Scientist: The target is endonuclease III from Bacillales: MDKYRLIELLNNCTELFHKTNSLYQETVNNPKNPSPIVSVYLSEIYTLSEKAKLFLAMNEELAHYEITSLFNFWNDVYFELKEVIGQRDRNTSWLYSKFENYKRQHEIVERMLKDQIQQLN

The starting antibody Fv, with its heavy chain (HC) and light chain (LC) each numbered sequentially, is: VH: EVQLVQSGAEVKKPGSSVKVSCKASGGSFRRSAISWVRQAPGQGLEWMGVIFPFFGITNYAQKFQGRVTITADESTSTAYMELSSLRSEDTAVYYCARGANLYSGLLYWGQGTLVTVSS VL: NFMLTQPHSVSESPGKTVTISCTRSSGNIQLGPVQWYQQRPGSAPTTVIYEVKKRLSGVPDRFSGSIDSSSNSASLTISGLKTEDEADYYCQSQDLLTGQFVFGGGTKLTVL

In silico complex, binder last:
């Protein structure tokens, strides 16, 4: 197992989480008056998710079902973000619920990858 | 609590089309994925496609691309599958199945609809 | 673009344990979550396991799912086998990039 590929996978997942969390916080705090930049951030996190998925597909030895579950929960958050940002759902309770699921899964994956990297030292 | 009820059995001639309905109750129809799966007599399960009603987005199995159309009506919580240019090998039980999202798999299944294609 | 291979049939006595395998032909089995469906004769399928290890509500805890990365397979294990467990069992996974669903060919479980 290549330690540097594990680090890159962890970095991809962490960047996705930070950017998604930032957009989530902006969205739930300003649901009626989103900054114009939120559309740019929505496109950015989509690109980061595709990058993470492609990296995993190209490095199959790193595959783990907890990581694909993370992408599944992220997809839920992405969909709810689009609905709120697009003003088609003013109730953020679905977005909140999906983000909590995603956050918990990210913590599981982060711990798992950090432990794997540490074992290769 | 989650239930999927499908339309009744149909007998069709080769070259025609069939449209099967799937009415969902319980849960959030808008936020679910509805797949269609068929099973020919004595055979296994064969995925045909999925619709995500929230996005209006469909993904069809390559084998059925061009012949299958999957739609959804949020106001009635009903999904539809239409298969065109029917042949005798399309004789099968057609199931709808509901998942929570893209990767959750199929959690709840309809009762099935027998479609018989004969001359 | 991958296949899932299951044994055609398995059999075991009541009270015993049976394991049904599901082997992915190309790409890592862990690239997509694995589901297991049960289908009794003349009935619609029902979901027993989703996302590798999770049991759907109402499914007995004697049903369990696992992954074996060394053989590139998933497994459904049924302990304390009962005659009502006699059914066809299908595994299913999904292509990470295309979203295509792939079913295994099915395994007929006979309880003797």
């Amino acid at each position: 197992m290549d330690k540097y590929r594990l680090i890159e996978l962890l970095n991809n997942c962490t960047e996705l989480f930070h950017k998604t969390n930032s957009l989530y916080q902006e969205t739930v705090n300003n649901p009626k008056n989103p900054s114009p930049i939120v559309s740019v951030y929505l496109s950015e996190i989509y690109t980061l998710s595709e990058k993470a998925k492609l990296f995993l597909a190209m490095n199959e030895e790193l595959a783990h079902y907890e990581i694909t579950s993370l992408f599944n929960f992220w997809n839920d958050v992405y969909f709810e973000l689009k609905e709120v940002i697009g003003q088609r759902d003013r109730n953020t309770s679905w977005l909140y619920s999906k983000f909590e699921n995603y956050k918990r899964q990210h913590e599981i994956v982060e711990r798992m990858l950090k432990d794997q990297i540490q074992q290769l030292n | 609590e989650v239930q999927l009820v499908q339309s009744g059995a149909e007998v069709k001639k080769p070259g025609s089309s069939v449209k099967v309905s799937c009415k969902a109750s319980g849960g959030s129809f808008r936020r679910s994925a509805i797949s269609w799966v068929r099973q020919a007599p004595g055979q296994g399960l064969e995925w045909m496609g999925v619709i995500f009603p929230f996005f209006g987005i469909t993904n069809y199995a390559q084998k059925f691309q061009g012949r299958v159309t999957i739609t959804a009506d949020e106001s009635t919580s009903t999904a539809y599958m239409e298969l065109s240019s029917l042949r005798s090998e399309d004789t099968a039980v057609y199931y709808c199945a509901r998942g929570a999202n893209l990767y959750s798999g199929l959690l709840y299944w309809g009762q099935g609809t027998l479609v018989t294609v004969s001359s | 673009n991958f296949m899932l291979t299951q044994p055609h049939s398995v059999s075991e006595s009541p009270g015993k344990t049976v394991t049904i395998s599901c082997t992915r032909s190309s790409g890592n089995i862990q690239l997509g979550p694995v589901q297991w469906y049960q289908q009794r004769p003349g009935s619609a399928p029902t979901t027993v396991i989703y996302e590798v290890k999770k049991r759907l509500s109402g499914v007995p805890d004697r049903f369990s799912g696992s992954i074996d990365s060394s053989s590139n397979s998933a497994s459904l294990t049924i302990s304390g086998l009962k005659t009502e467990d006699e059914a066809d069992y299908y595994c299913q996974s999904q292509d990470l990039l295309t979203g295509q669903f792939v079913f295994g060919g099915g395994t007929k479980l006979t309880v003797l």

Colleague: All structures and binding effects here are model predictions, so experiments might show something different.

Scientist: Would the LC V52A variant be preferred over the starting design for engaging the target?

Colleague: No, the start is predicted to bind better and remains our baseline. LC V52, in CDR-L2, rests against target Y65. Alanine may be too short to reach that ring, though the variant cannot be placed reliably enough to tell.

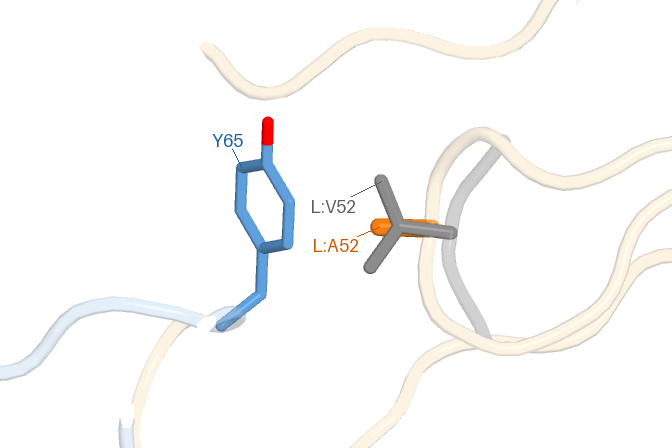
LC V52A beside target Y65, with the old side chain in gray, the new one in orange and the target in blue. Only one of the repeated predictions is pictured each time, with dashes for its possible hydrogen bonds; the discussion ignores those that don't recur across predictions.

Scientist: Tighter or looser binding after LC L31F?

Colleague: Looser, by prediction. This CDR-L1 leucine nestles among target L56, E60 and A63. With phenylalanine there is no dependable binding geometry, so I can only infer that a larger, rigid ring fits that space poorly.

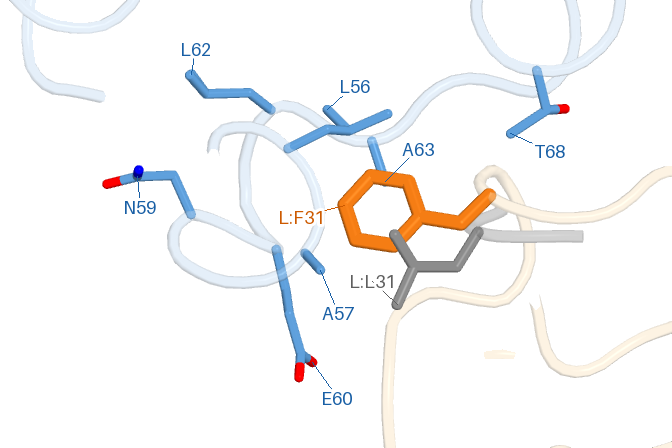
LC L31F laid onto the earlier design's pose, with target L56, E60, A63 and nearby residues.

Scientist: Would LC Q30L with LC P33T bind better or worse than the baseline?

Colleague: Better in the model, so both CDR-L1 changes carry forward. LC L30 keeps glutamine's contacts with target A63 and H64, trades a hydrogen bond to the Y65 backbone for packing against that residue, and bonds through its own backbone to target T68. LC T33 only grazes T68, where proline sat against it, and HC F52 picks up target F79. The added nonpolar contact may help, but neither change can be credited alone.

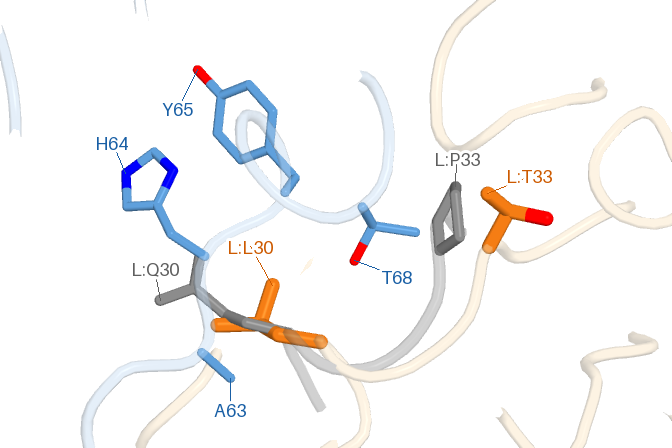
LC Q30L and LC P33T with target A63, H64, Y65 and T68.

Scientist: Would HC F55W, in CDR-H2, be preferred over this baseline?

Colleague: No, the baseline is expected to bind far better. HC F55 lies against target F79 and K82. Tryptophan is also aromatic, but its double ring may be too bulky here; the variant gives no trustworthy structure to confirm that.

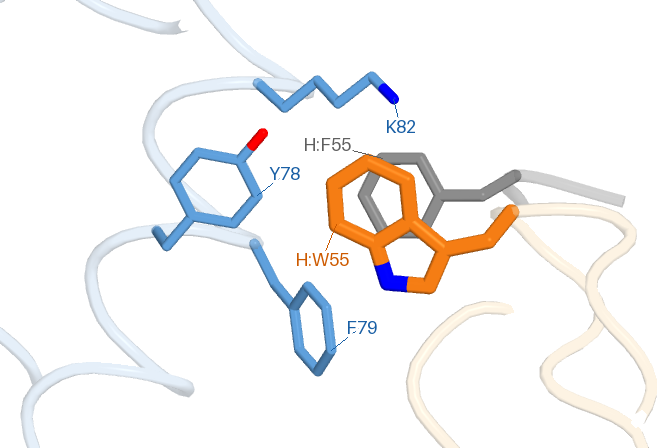
HC F55W with target Y78, F79 and K82.

Scientist: Tighter or looser after HC Y103L together with LC G32V?

Colleague: Much looser, as computed, and the variant's placement is uncertain. HC Y103, in CDR-H3, lies against target N72 and N75, while LC G32, in CDR-L1, just brushes target T68. Losing the flat ring could cost packing, and a branched valine could strain the loop, but this step cannot separate the two.

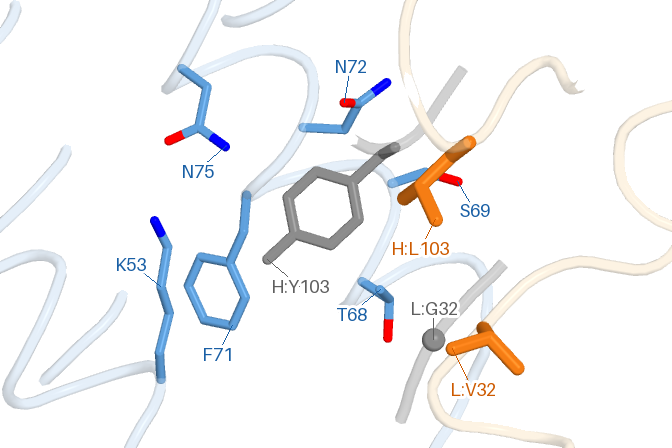
HC Y103L and LC G32V with target T68, N72, N75 and nearby residues.

Scientist: Would LC L96F, in CDR-L3, bind better or worse?

Colleague: Far better, according to the prediction, and it becomes the baseline. Leucine only skims target K53, A57 and F71, whereas phenylalanine presses against them and also reaches L56 and T68. The ring seems to fill a largely nonpolar hollow that leucine leaves partly empty. That apparently outweighs the lost contacts of HC F52, HC F55 and LC L97 with target F79, K82 and K53, respectively.

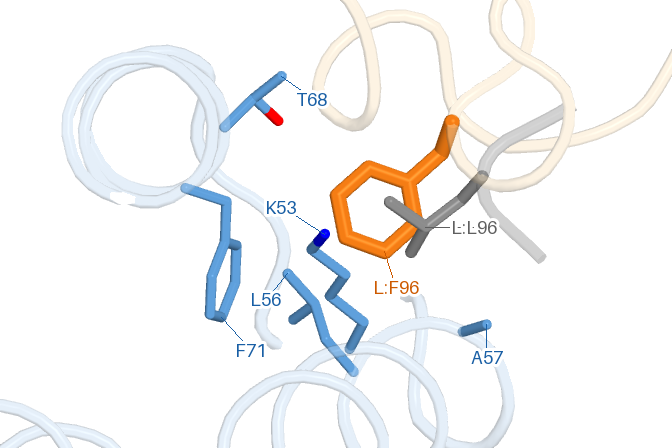
LC L96F with target K53, L56, A57, T68 and F71.

Scientist: Would the same change next door, LC L97F, be preferred?

Colleague: No, predicted binding is better for the baseline. Leucine touches target L54 and A57, and phenylalanine keeps only A57. LC F96 also loses target L56, and a backbone hydrogen bond to target T68 shifts from LC L31 to LC G32. An adjacent ring may disturb the seating of LC F96.

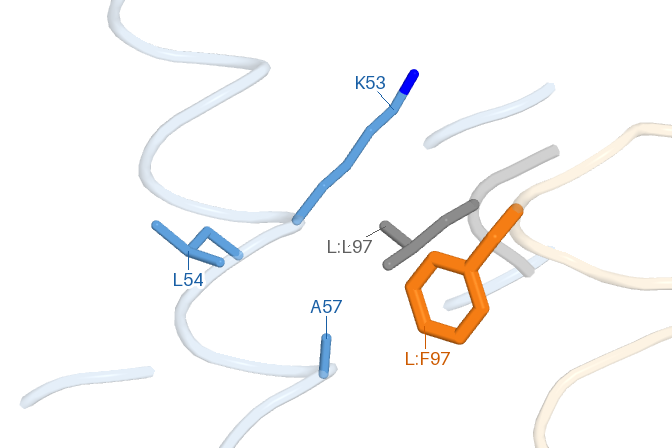
LC L97F with target K53, L54 and A57.

Scientist: Tighter or looser after LC G32A alone?

Colleague: Much looser in the model. Glycine lightly touches target Y65 and T68, and alanine only T68. Farther away, HC S28, F55 and I57 lose target W94, E83 and F79, respectively, while other HC residues pick up E83 and F79. The local contacts don't explain so large a drop. Since the valine variant also fares badly, the loop may need glycine's small size or backbone freedom.

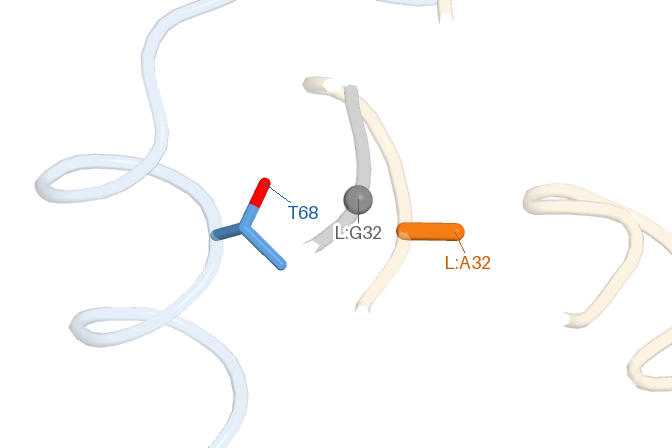
LC G32A with target T68.

Scientist: Would HC Y103F plus LC F96Q bind better or worse?

Colleague: Far worse, by prediction, with no reliable bound arrangement. HC Y103 loses its hydroxyl near target N72 and N75, and a polar, flexible glutamine replaces the ring lodged among target L56, A57 and F71. Losing that nonpolar packing is a plausible cost, though both changes may contribute.

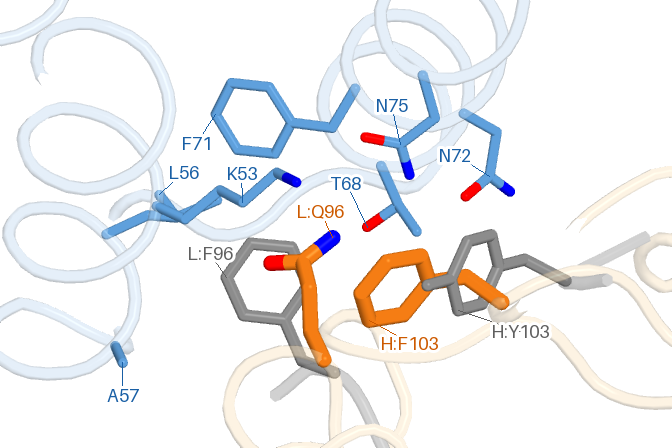
LC F96Q and HC Y103F with target K53, L56, A57, T68, F71, N72 and N75.

Scientist: Would HC F54V with LC G27N be preferred over the baseline?

Colleague: No, the baseline's computed binding is far better. In CDR-H2, valine gives up phenylalanine's contact with target E83, touches F79 instead and makes a backbone hydrogen bond to R88. In CDR-L1, asparagine packs against and hydrogen-bonds to target E60, which glycine hardly reaches. Other contacts appear too, but HC I57, N101 and Y103 lose target F79, D76 and N75, respectively. Those losses may outweigh the gains, and either change could be responsible.

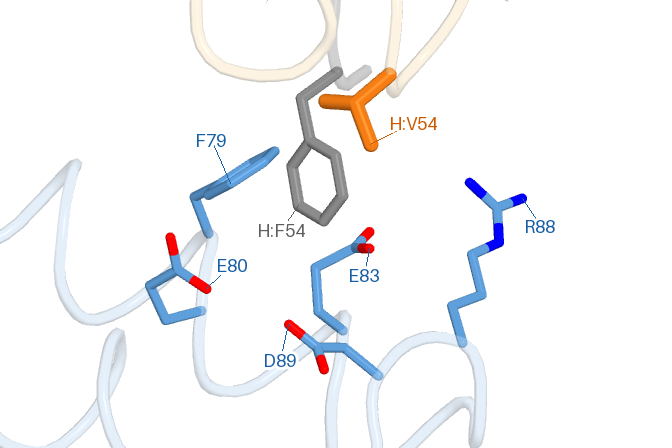
HC F54V with target F79, E80, E83, R88 and D89.

Scientist: Tighter or looser after HC F55L?

Colleague: Much looser is the prediction. In this baseline the phenylalanine spans target F79 and E83, and leucine holds only F79. HC R30 gains a salt bridge to target E83 but nears the like-charged R88, and the same HC I57, N101 and Y103 contacts disappear. With tryptophan also disfavored, this site seems to suit phenylalanine's particular size and shape.

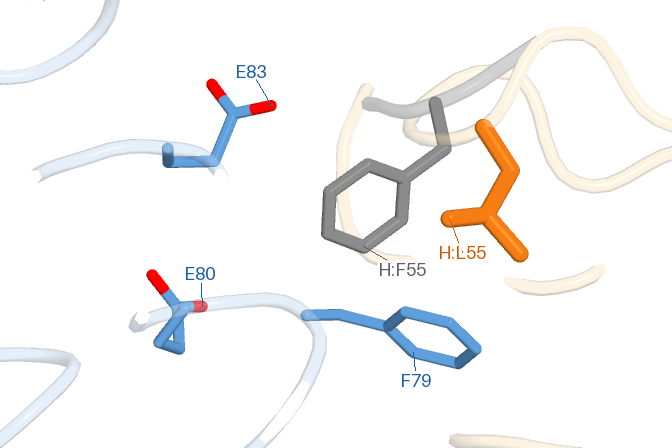
HC F55L with target F79, E80 and E83.

Scientist: Would HC Y103F by itself bind better or worse?

Colleague: Worse, as modelled. The ring keeps target N72 but exchanges N75 for T68. HC N101 loses its packing against target D76, although it gains a hydrogen bond to N72. Tyrosine's hydroxyl may suit this polar patch, even without an evident hydrogen bond of its own. The drop is smaller than when LC F96Q comes along, suggesting that glutamine adds its own penalty.

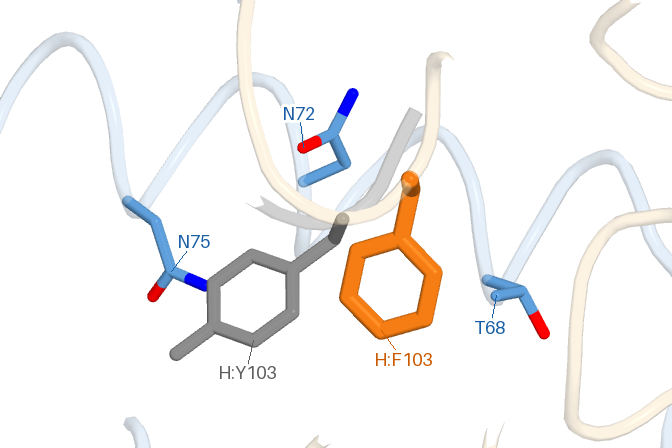
HC Y103F with target T68, N72 and N75.

Scientist: Would HC F54M be preferred?

Colleague: Yes, it is predicted to bind better and joins the baseline. Methionine keeps the contact with target E83 and adds a backbone hydrogen bond to R88. HC F52 regains target F79, and HC R30 forms a salt bridge with target E83, albeit near the positive R88. The valine variant also has that backbone bond, so the advantage may lie in a flexible side chain that permits it while still reaching E83.

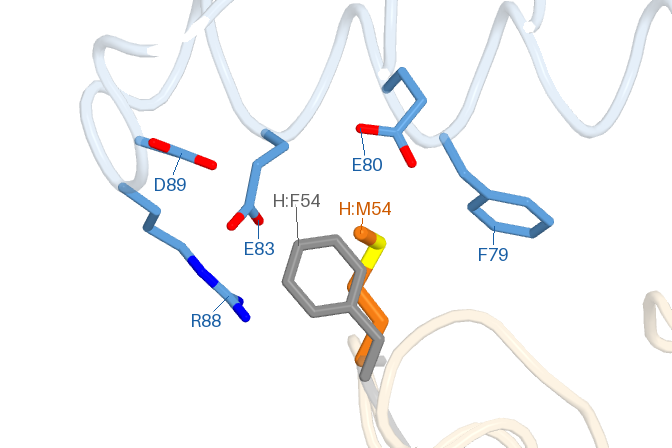
HC F54M with target F79, E80, E83, R88 and D89.

Scientist: Tighter or looser after HC I57T with LC L30R?

Colleague: Much looser, the model says. In CDR-H2, isoleucine leans on target F79, while threonine finds no lasting contact. LC R30 keeps target A63 and H64 and hydrogen-bonds to A63 and T68, but loses leucine's packing and backbone bond with Y65. LC K53 takes up Y65, yet HC F52, F55 and Y103 lose target F79, R88 and N75, respectively. Thinner nonpolar packing is a likely cause, with each change's share unknown.

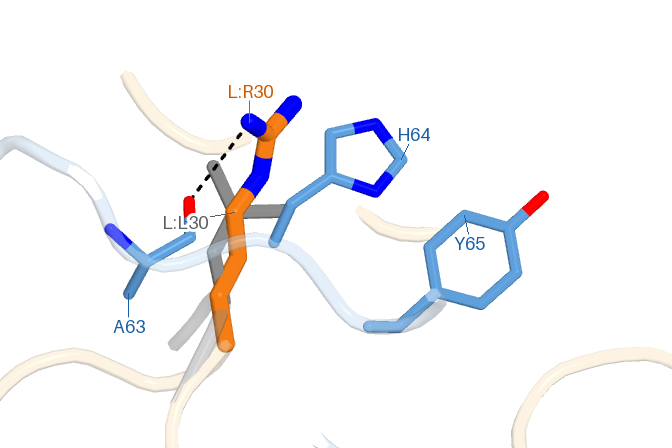
LC L30R with target A63, H64 and Y65.

Scientist: Would HC F52M bind better or worse?

Colleague: Neither; predicted binding is about the same, so the baseline keeps phenylalanine. Both side chains reach target F79 from CDR-H2, which suggests that this contact needs nonpolar bulk more than a ring.

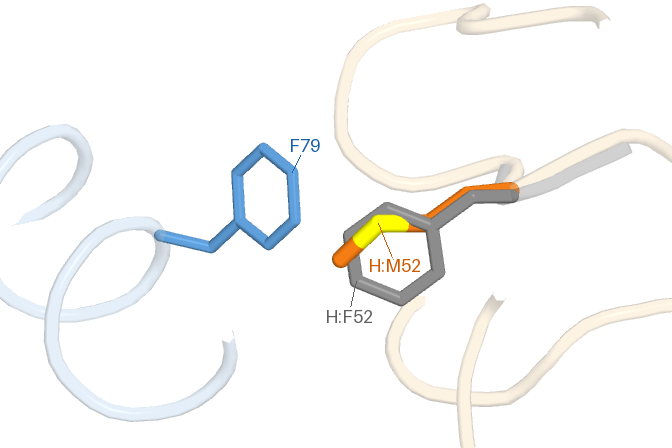
HC F52M with target F79.

Scientist: Which design comes out best overall?

Colleague: The one carrying LC Q30L, LC P33T, LC L96F and HC F54M, which has a confidently modelled interface and is predicted to bind far better than the start: VH: EVQLVQSGAEVKKPGSSVKVSCKASGGSFRRSAISWVRQAPGQGLEWMGVIFPMFGITNYAQKFQGRVTITADESTSTAYMELSSLRSEDTAVYYCARGANLYSGLLYWGQGTLVTVSS VL: NFMLTQPHSVSESPGKTVTISCTRSSGNILLGTVQWYQQRPGSAPTTVIYEVKKRLSGVPDRFSGSIDSSSNSASLTISGLKTEDEADYYCQSQDFLTGQFVFGGGTKLTVL

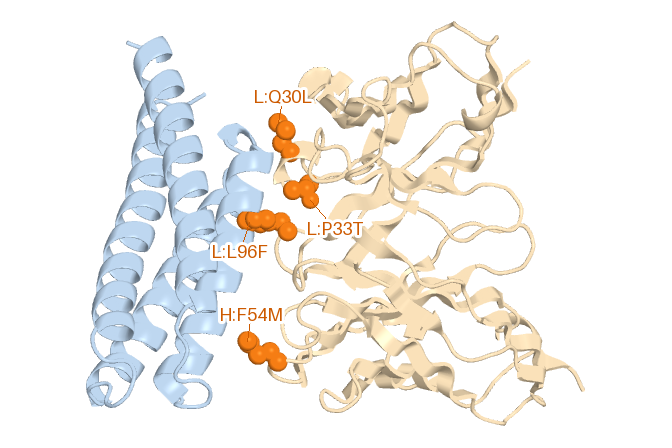
The whole final complex, with the target in pale blue, the binder in pale orange and side chains that differ from the start as orange spheres.

Scientist: So what does this target want from a binder?

Colleague: The predictions favor closely fitted nonpolar side chains. On the LC, that means phenylalanine at 96 against target K53, L56, A57, T68 and F71, flanked by leucines at 31 and 97. LC L30 and V52 cover target Y65, and LC 32 is best left as glycine.

On the HC, they favor surrounding target F79 with phenylalanine at 55, isoleucine at 57 and either phenylalanine or methionine at 52, with methionine at 54 reaching target E83. HC Y103 and N101 meet the polar stretch of target N72, N75 and D76. HC R30 and R31 supply salt bridges to target E80, E83 and D89, though no step tests them.

The predictions argue against larger rings at LC 31, LC 97 or HC 55, against trimming LC V52 or HC F55, and against removing the HC Y103 hydroxyl. Polar replacements at LC 30, LC 96 and HC 57 also look unfavorable, although each appears only alongside another change.